The target is a BadM/Rrf2 family transcriptional regulator from Marinilabiliaceae.

Target sequence: MLSTTCKYAVRALIYIGMKGSEENRANARIIANELGIPMQFLSKILQIFVRKGLLKSVKGPTGGFFLARKPEEITLYDIVKIIDGPGFFETCLIGTGLCQSSTNKIERCPVHDRFSAVREQVVNYFKSENIKGIIERMGHDERILLKL

Starting minibinder: QLNFDSRGVTRAERREIIEALARELFEANGRARLFEEDEFDFDYDEYSDEELDEQIRRFLRMLQ

Here is the predicted structure of the unmutated complex.
Amino acid sequence: MLSTTCKYAVRALIYIGMKGSEENRANARIIANELGIPMQFLSKILQIFVRKGLLKSVKGPTGGFFLARKPEEITLYDIVKIIDGPGFFETCLIGTGLCQSSTNKIERCPVHDRFSAVREQVVNYFKSENIKGIIERMGHDERILLKL
Amino acid sequence: QLNFDSRGVTRAERREIIEALARELFEANGRARLFEEDEFDFDYDEYSDEELDEQIRRFLRMLQ
Repeated sequence: MLSTTCKYAVRALIYIGMKGSEENRANARIIANELGIPMQFLSKILQIFVRKGLLKSVKGPTGGFFLARKPEEITLYDIVKIIDGPGFFETCLIGTGLCQSSTNKIERCPVHDRFSAVREQVVNYFKSENIKGIIERMGHDERILLKL
Repeated sequence: QLNFDSRGVTRAERREIIEALARELFEANGRARLFEEDEFDFDYDEYSDEELDEQIRRFLRMLQ
């Protein structure tokens, strides 16, 4: 469902929320090694989040990343919109494009009305799930992120 | 795991391989625009040849 890029982006942000602070930044090399992914792949994702205002960075040997906002203010919805795009929640169930109802043009796809209630529940979940809640349910144990 | 033989590979070639693999990985995930929206800014001088080779192997594993 989520792209591979988005899955790692979510895991990286959770890790940074657990281990990083303005005084003790989360080191990108450590995160990449823990997740087993290329530094250059992770670095690109983290730079996007800095540009979008979810992370801050400090350069240098003691540098790294920390959350730019309170962990309860960063939802899965925010992350998915940035990485997978707003269309992720608006893609037609049986079509190849976005759901046509928002265009208000001609025809809804034949399953639109019945599926919209399910879509709304999915959207509400993503908006209700935030970094703080996830970390608390993990018991602050980052090893779960490595096992995914 | 794909084979990567680093014998005779220069640092410039490692950089080119890494950047090509990074582009390919974002393209395979349908996220090529994310790769292109910001400058690819990575300080290769902070990493040994061995560390760069490990990044190449990680890219190759993810692209399988």

Nothing here has been measured: every structure and every effect on binding is a computed prediction.

The first step is I18→L/L25→Y/F42→E/Q55→T. Binder I18, F42 and Q55 surround target Q40, the latter two also engage target M39, and binder L25 rests against target F41. The resulting design is predicted to be a far looser binder than the start, which remains the incumbent. No reliable bound arrangement emerges, so the cause is uncertain, though disturbing the side chains around target M39 to F41 is a plausible one.

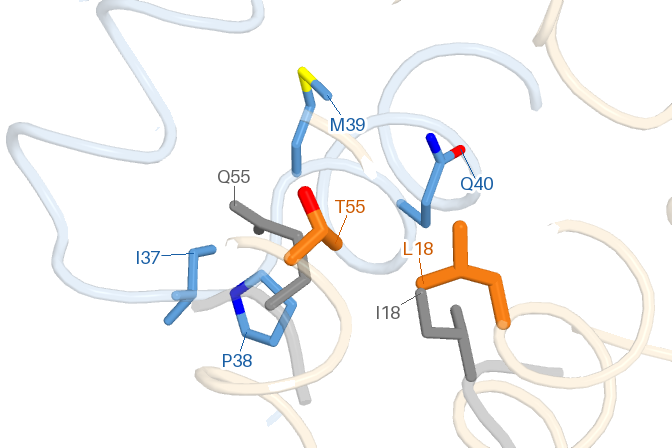
Binder Q55→T and I18→L, with old side chains gray and new ones orange, beside target I37, P38, M39 and Q40 in blue. Throughout, dashed lines are the polar contacts of just the one model drawn; the text counts only contacts that most of the models share.

N29→D changes a helix 1 asparagine that hydrogen-bonds to target T5. The prediction is that binding is sharply up, and this variant becomes the incumbent. The aspartate settles against target S3 and T4 and hydrogen-bonds to both backbone and side chain of target T4 and T5. A carboxylate accepts hydrogen bonds through both oxygens, which probably suits this cluster of backbone NH and hydroxyl groups better than an amide does.

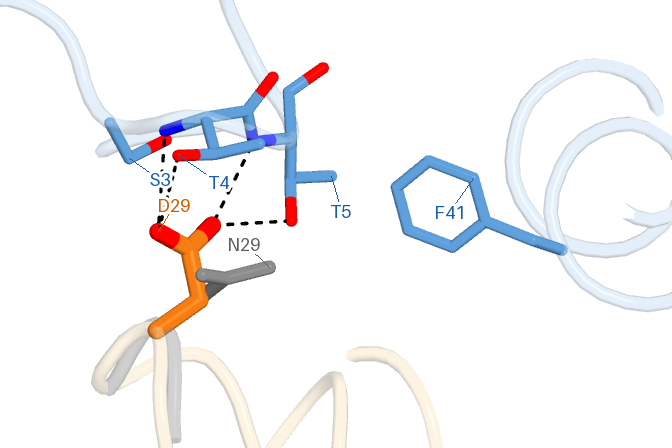
Binder N29→D beside target S3, T4, T5 and F41.

In A22→L/E39→P, the helix 1 alanine has no lasting contact, while the loop glutamate grazes target Q47. Judged against the incumbent, the pair confers improved predicted binding, and both mutations are kept. The leucine reaches target Q40 and F41, the proline only brushes target K44 and Q47, and binder F42 gains contact with target S43. Filling space beside the target's aromatic ring is a likely benefit, but proline may also stiffen the loop, and the effects are not separated.

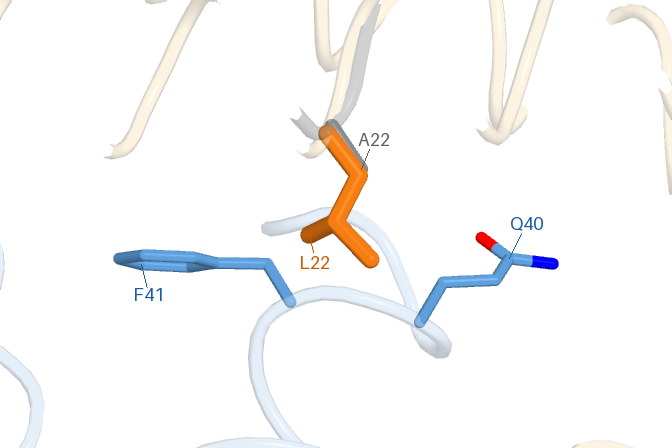
Binder A22→L beside target Q40 and F41.

R31→K/F42→T replaces a helix 2 arginine that touches target S3, bonds to the target I83 backbone and pairs with target D84, along with a loop phenylalanine lying on target M39, Q40 and S43. The mutations are expected to weaken binding and are dropped. Lysine keeps the salt bridge but loses the arginine's other partners, and threonine merely skims target Q40. The loss could reflect lysine's more limited hydrogen bonding, the missing ring, or both.

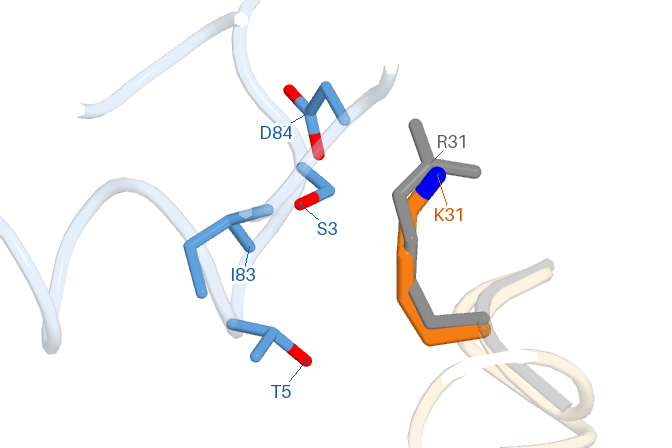
Binder R31→K beside target S3, T5, I83 and D84.

Next comes L25→F/R31→E/L34→F/E37→F. Binder L25 touches target F41, binder L34 sits against target I48 and I83, and binder R31 and E37 form salt bridges with target D84 and R51, respectively. Compared with the incumbent, the set produces far looser modelled binding and is discarded. The binder shifts: its F25 reaches target T4 and T5 and its F34 moves to target K44, while both salt bridges vanish and its D29 loses part of its hold. Repulsion between the new glutamate and target D84 may contribute.

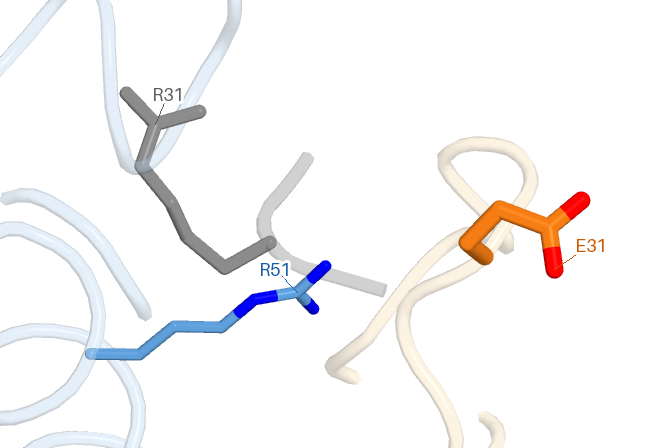
Binder R31→E with target R51, the old binder superimposed on the new pose.

Y47→L/E51→S/Q55→R/F59→L alters the loop and helix 3. Binder Y47 lies on target R29 and M39, binder E51 pairs with that arginine, and binder Q55 and F59 together cover target P38 to F41. Predicted binding afterward is greatly reduced, so the incumbent stands. The variant cannot be placed with confidence, which leaves the removal of two aromatic rings as only a possible explanation.

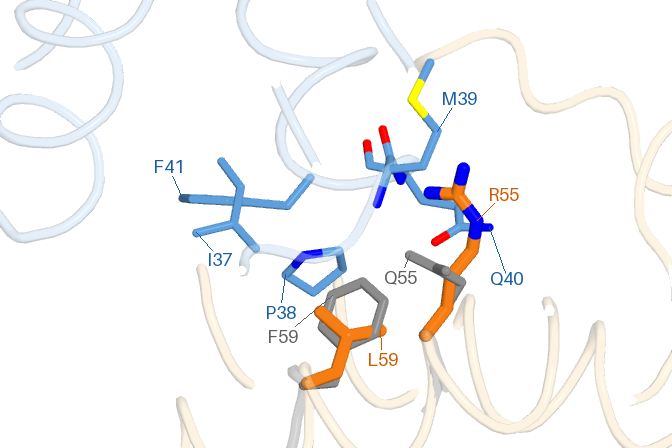
Binder Q55→R and F59→L, overlaid on the earlier pose, beside target I37 to F41.

F35→A/Y44→W changes a helix 2 residue whose backbone bonds to target K44 and a loop residue that just reaches target Q40. The resulting design is predicted to bind about as tightly as the incumbent and is not adopted. Tryptophan makes fuller contact with target Q40, whereas alanine hardly meets target K44, which now bonds to the backbone of binder E37. Binder L34 also leaves target I83, so small gains and losses may cancel.

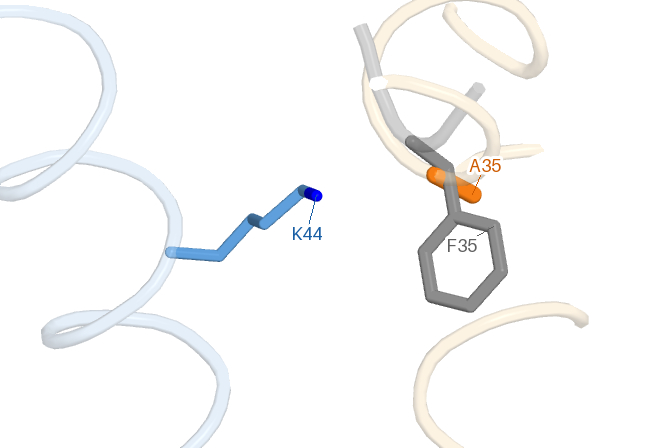
Binder F35→A beside target K44.

P39→V/Y47→A replaces a proline on the fringe of target K44 and Q47 and the tyrosine lying across target R29 and M39. The computed call is that binding is far down, and neither mutation is kept. There is no dependable complex to inspect. Alanine cannot supply a ring's broad surface, and losing proline may loosen the loop, so either could be responsible.

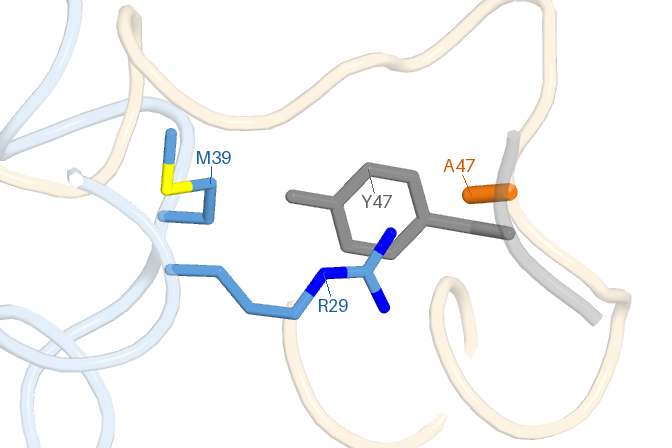
Binder Y47→A, overlaid on the earlier pose, beside target R29 and M39.

In D29→N/R33→H/Y47→F/F59→Y, the aspartate engages target S3 to T5, the arginine bonds to the target I83 backbone, the tyrosine covers target R29 and M39, and the phenylalanine meets target P38, Q40 and F41. Against the incumbent, the set confers greatly diminished predicted binding and is rejected. Asparagine retains only a bond to target T5, and histidine disengages. Binder F47 preserves the old contacts, while binder Y59 trades packing against target F41 for hydrogen bonds. Undoing the aspartate, whose benefit appeared on its own earlier, probably explains part of the decline.

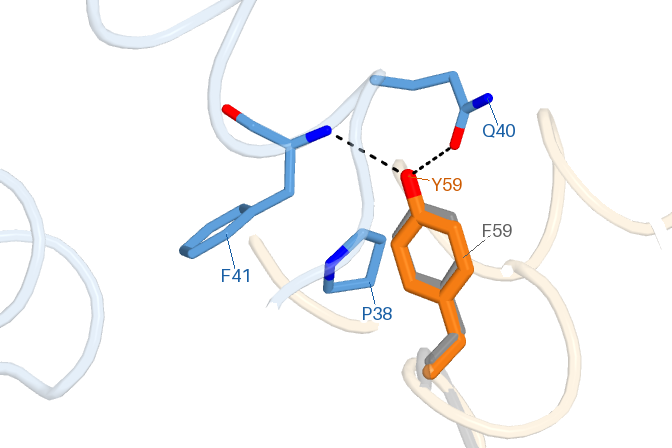
Binder F59→Y beside target P38, Q40 and F41.

I17→R/R23→K/F40→L/E46→A combines two helix 1 positions lacking stable contacts with a loop phenylalanine on target Q40 and K44 and a glutamate at the edge of target R29. These mutations are expected to improve binding, and all pass into the incumbent. Leucine keeps contact with target Q40, while the other new residues have no steady partner. Elsewhere, binder D41 gains a salt bridge to target K59 and binder Q55 closes on target M39, although binder F42 leaves target S43. The loop may sit more favorably, but no single mutation can be credited.

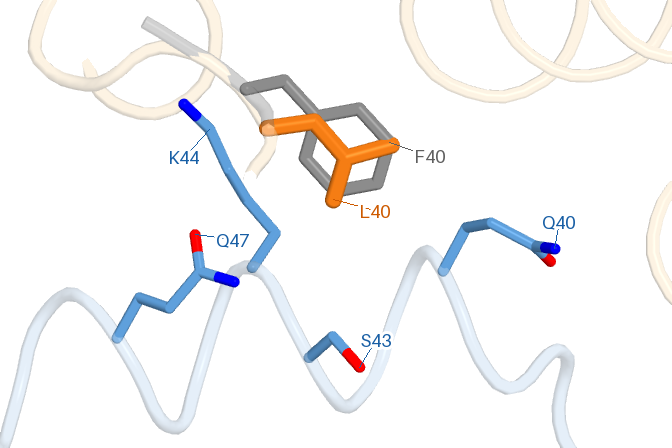
Binder F40→L beside target Q40, S43, K44 and Q47.

F26→D/D38→Y exchanges a helix 1 ring that presses on target F41 and K44, and a loop aspartate that pairs with target R51 and bonds through its backbone to target K44. Relative to the incumbent, the pair produces much looser computed binding and is set aside. No convincing placement is found. A charge beside target F41 would plausibly be costly, and the tyrosine might crowd its neighbors.

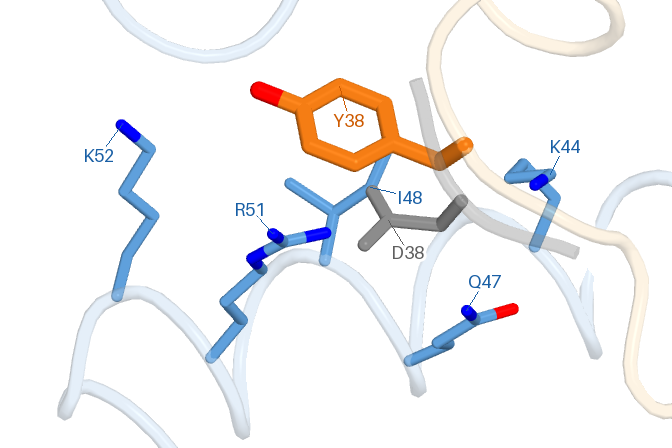
Binder D38→Y beside target K44, Q47, I48, R51 and K52.

F59→R acts alone on the helix 3 ring that contacts target P38, Q40 and F41. Binding after this mutation is predicted to be severely reduced, and phenylalanine stays. Although the new contacts cannot be trusted, the effect belongs to this position. The target's proline and phenylalanine offer a nonpolar surface that probably cannot repay the cost of stripping water from arginine.

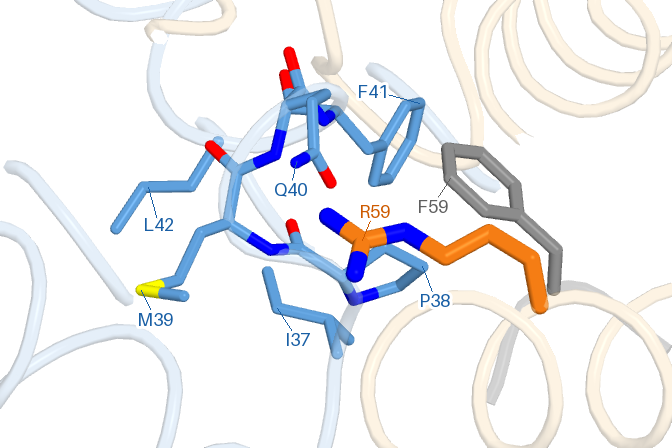
Binder F59→R, overlaid on the earlier pose, beside target I37 to L42.

R17→I/D38→G reverts a helix 1 residue with no regular partner and replaces the aspartate engaging target K44 and R51. The variant is modelled as roughly as tight a binder as the incumbent, which is retained. Glycine keeps the backbone hydrogen bond to target K44 but gives up the salt bridge. That ion pair therefore seems dispensable, perhaps because binder E37 also pairs with target R51.

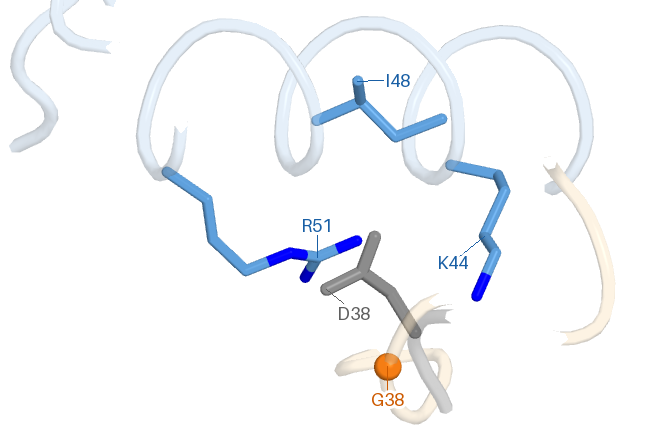
Binder D38→G beside target K44, I48 and R51.

In D41→E/F42→Y/E51→W/F59→V, the original acids pair with target K59 and R29, respectively, and the two rings together span target P38 to F41. The prediction has binding steeply down, leaving the incumbent in place. Both salt bridges disappear, and valine reaches only target P38. Tyrosine adds a hydrogen bond to target Q40 and tryptophan spreads over target R29, N33 and M39, but these gains apparently cannot offset the lost ion pairs and nonpolar cover.

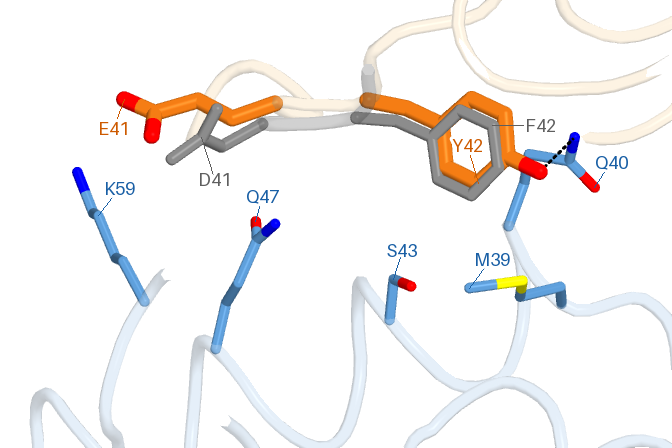
Binder F42→Y and D41→E beside target M39, Q40, S43, Q47 and K59.

Q55→E/M62→F lies in helix 3, where the glutamine engages target M39 and Q40 and the methionine nestles among target Y8, I37, P38 and F41. Judged against the incumbent, it confers essentially no change in predicted binding and is not carried forward. Glutamate reproduces the glutamine's contacts, including its bond to the target M39 backbone. Phenylalanine keeps the methionine's partners and adds target T4, while binder F59 loses target F41, suggesting that the extra bulk mostly redistributes packing.

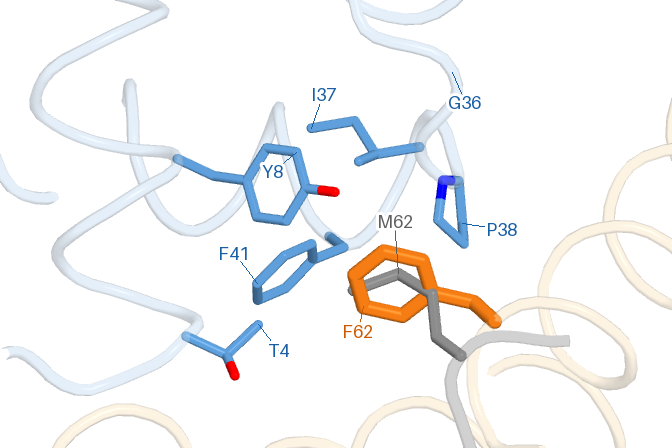
Binder M62→F beside target T4, Y8, I37, P38 and F41.

D41→P replaces the loop aspartate that pairs with target K59 and bonds through its backbone to target Q47. It is expected to weaken binding, so aspartate remains. Proline makes neither interaction, and binder L40 slides from target Q40 to Q47. Having no charge or backbone NH, and restricting the chain's shape, proline probably cannot hold this part of the loop in the same way.

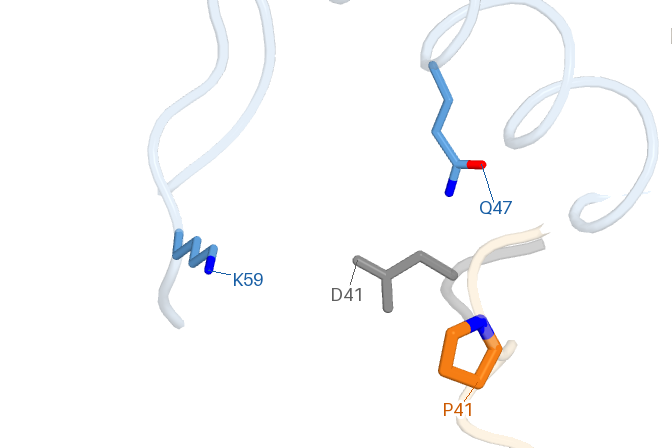
Binder D41→P beside target Q47 and K59.

Before R31→Q/F35→Y/D38→T/L40→F, binder R31 and D38 pair with target D84 and R51, respectively, the backbone of binder F35 bonds to target K44, and binder L40 touches target Q40. Compared with the incumbent, the set produces looser predicted binding and is dropped. Glutamine hydrogen-bonds to target S3, T5 and D84, and the other new residues add packing along the target helix from S43 to R51, yet both salt bridges are gone. Since glycine was tolerated at binder position 38, the arginine's bridge is probably the costlier of the two to lose.

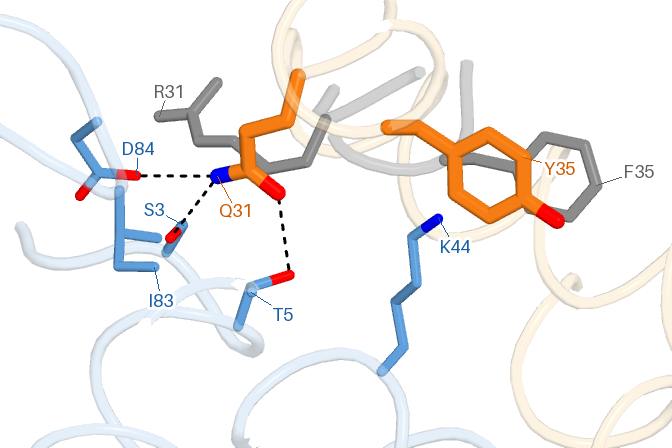
Binder R31→Q and F35→Y beside target S3, T5, K44, I83 and D84.

The next step is L40→S/Y47→I/E51→T/L52→E. In the binder's loop, L40 rests on target Q40 and Y47 covers target R29 and M39; in its helix 3, E51 pairs with target R29 and L52 just brushes target Q40. Predicted binding after these mutations is greatly reduced, and none is kept. With no trustworthy bound structure, the reason is uncertain. Losing both the ring and the acid beside target R29 may matter, and polar replacements for two leucines could unsettle the binder's own fold.

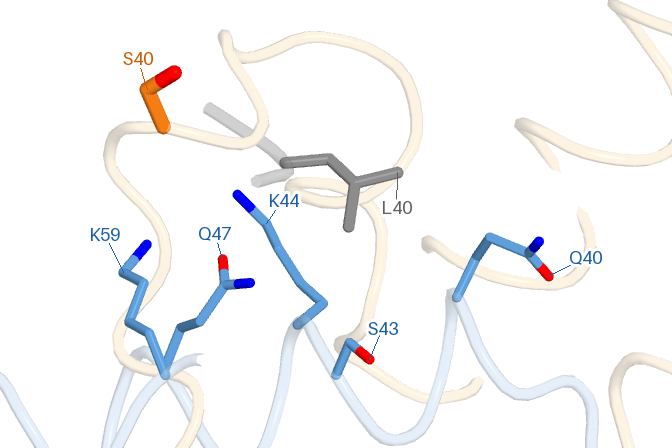
Binder L40→S, overlaid on the earlier pose, beside target Q40, S43, K44, Q47 and K59.

D29→L/Q55→M puts nonpolar side chains in place of the aspartate bonded to target T4 and T5 and the glutamine bonded to the target M39 backbone. The resulting design is modelled as a looser binder than the incumbent, which holds. Leucine leans on target T4 and F41, while methionine makes only glancing contact with target P38 to Q40. The new packing seems a poor exchange for the lost hydrogen bonds.

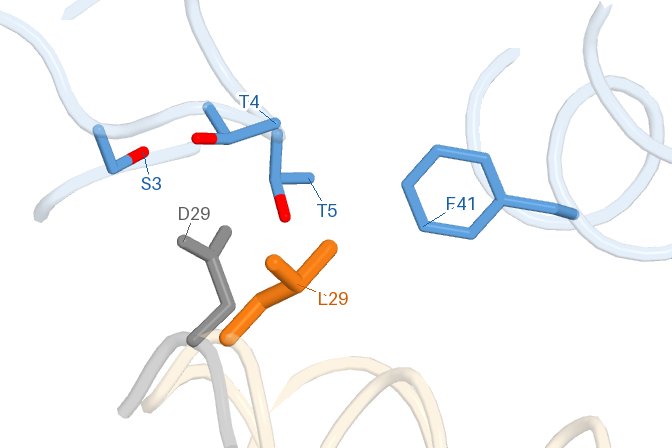
Binder D29→L beside target S3, T4, T5 and F41.

The best design overall carries I17→R/A22→L/R23→K/N29→D/E39→P/F40→L/E46→A. It is predicted to bind far better than the start, and its interface is modelled with confidence.

Final minibinder: QLNFDSRGVTRAERRERIEALLKELFEADGRARLFEEDPLDFDYDAYSDEELDEQIRRFLRMLQ

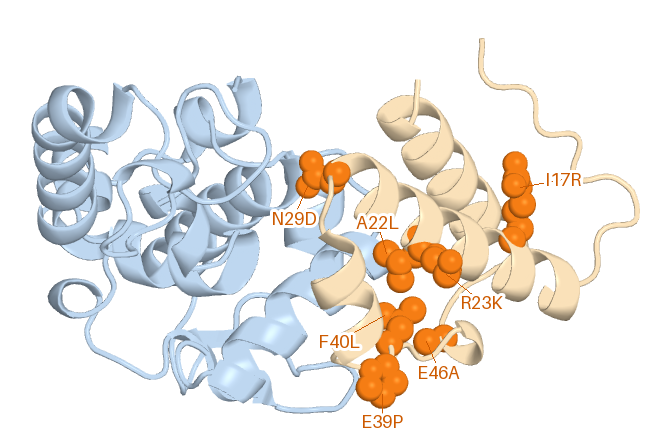
The whole final complex, with the target pale blue, the binder pale orange and the side chains that differ from the start as orange spheres.

The predictions favor a binder that wraps target P38 to F41 in mostly nonpolar side chains. Binder L22, L25, F26, F59 and M62 gather around target F41, while binder I18, L40 and F42 flank target Q40. Phenylalanine is the favored choice at binder position 59, where arginine alone is very costly and leucine, tyrosine and valine appear only in combinations that fare badly. Beside target R29, the predictions favor keeping the ring of binder Y47 and the acid of binder E51, although neither is tested alone.

Among polar contacts, the clearest predicted preference is for aspartate at binder position 29, accepting hydrogen bonds from target T4 and T5. The favored design also has arginine at binder position 31 for target D84, aspartate at 41 for target K59, and a hydrogen-bonding side chain at 55 for the target M39 backbone. There appears to be room for alanine at binder position 35, glycine at 38, and glutamate at 55 together with phenylalanine at 62. The predictions argue against charges next to target F41, proline at binder position 41, and giving up well-placed hydrogen bonds or ion pairs merely for more packing.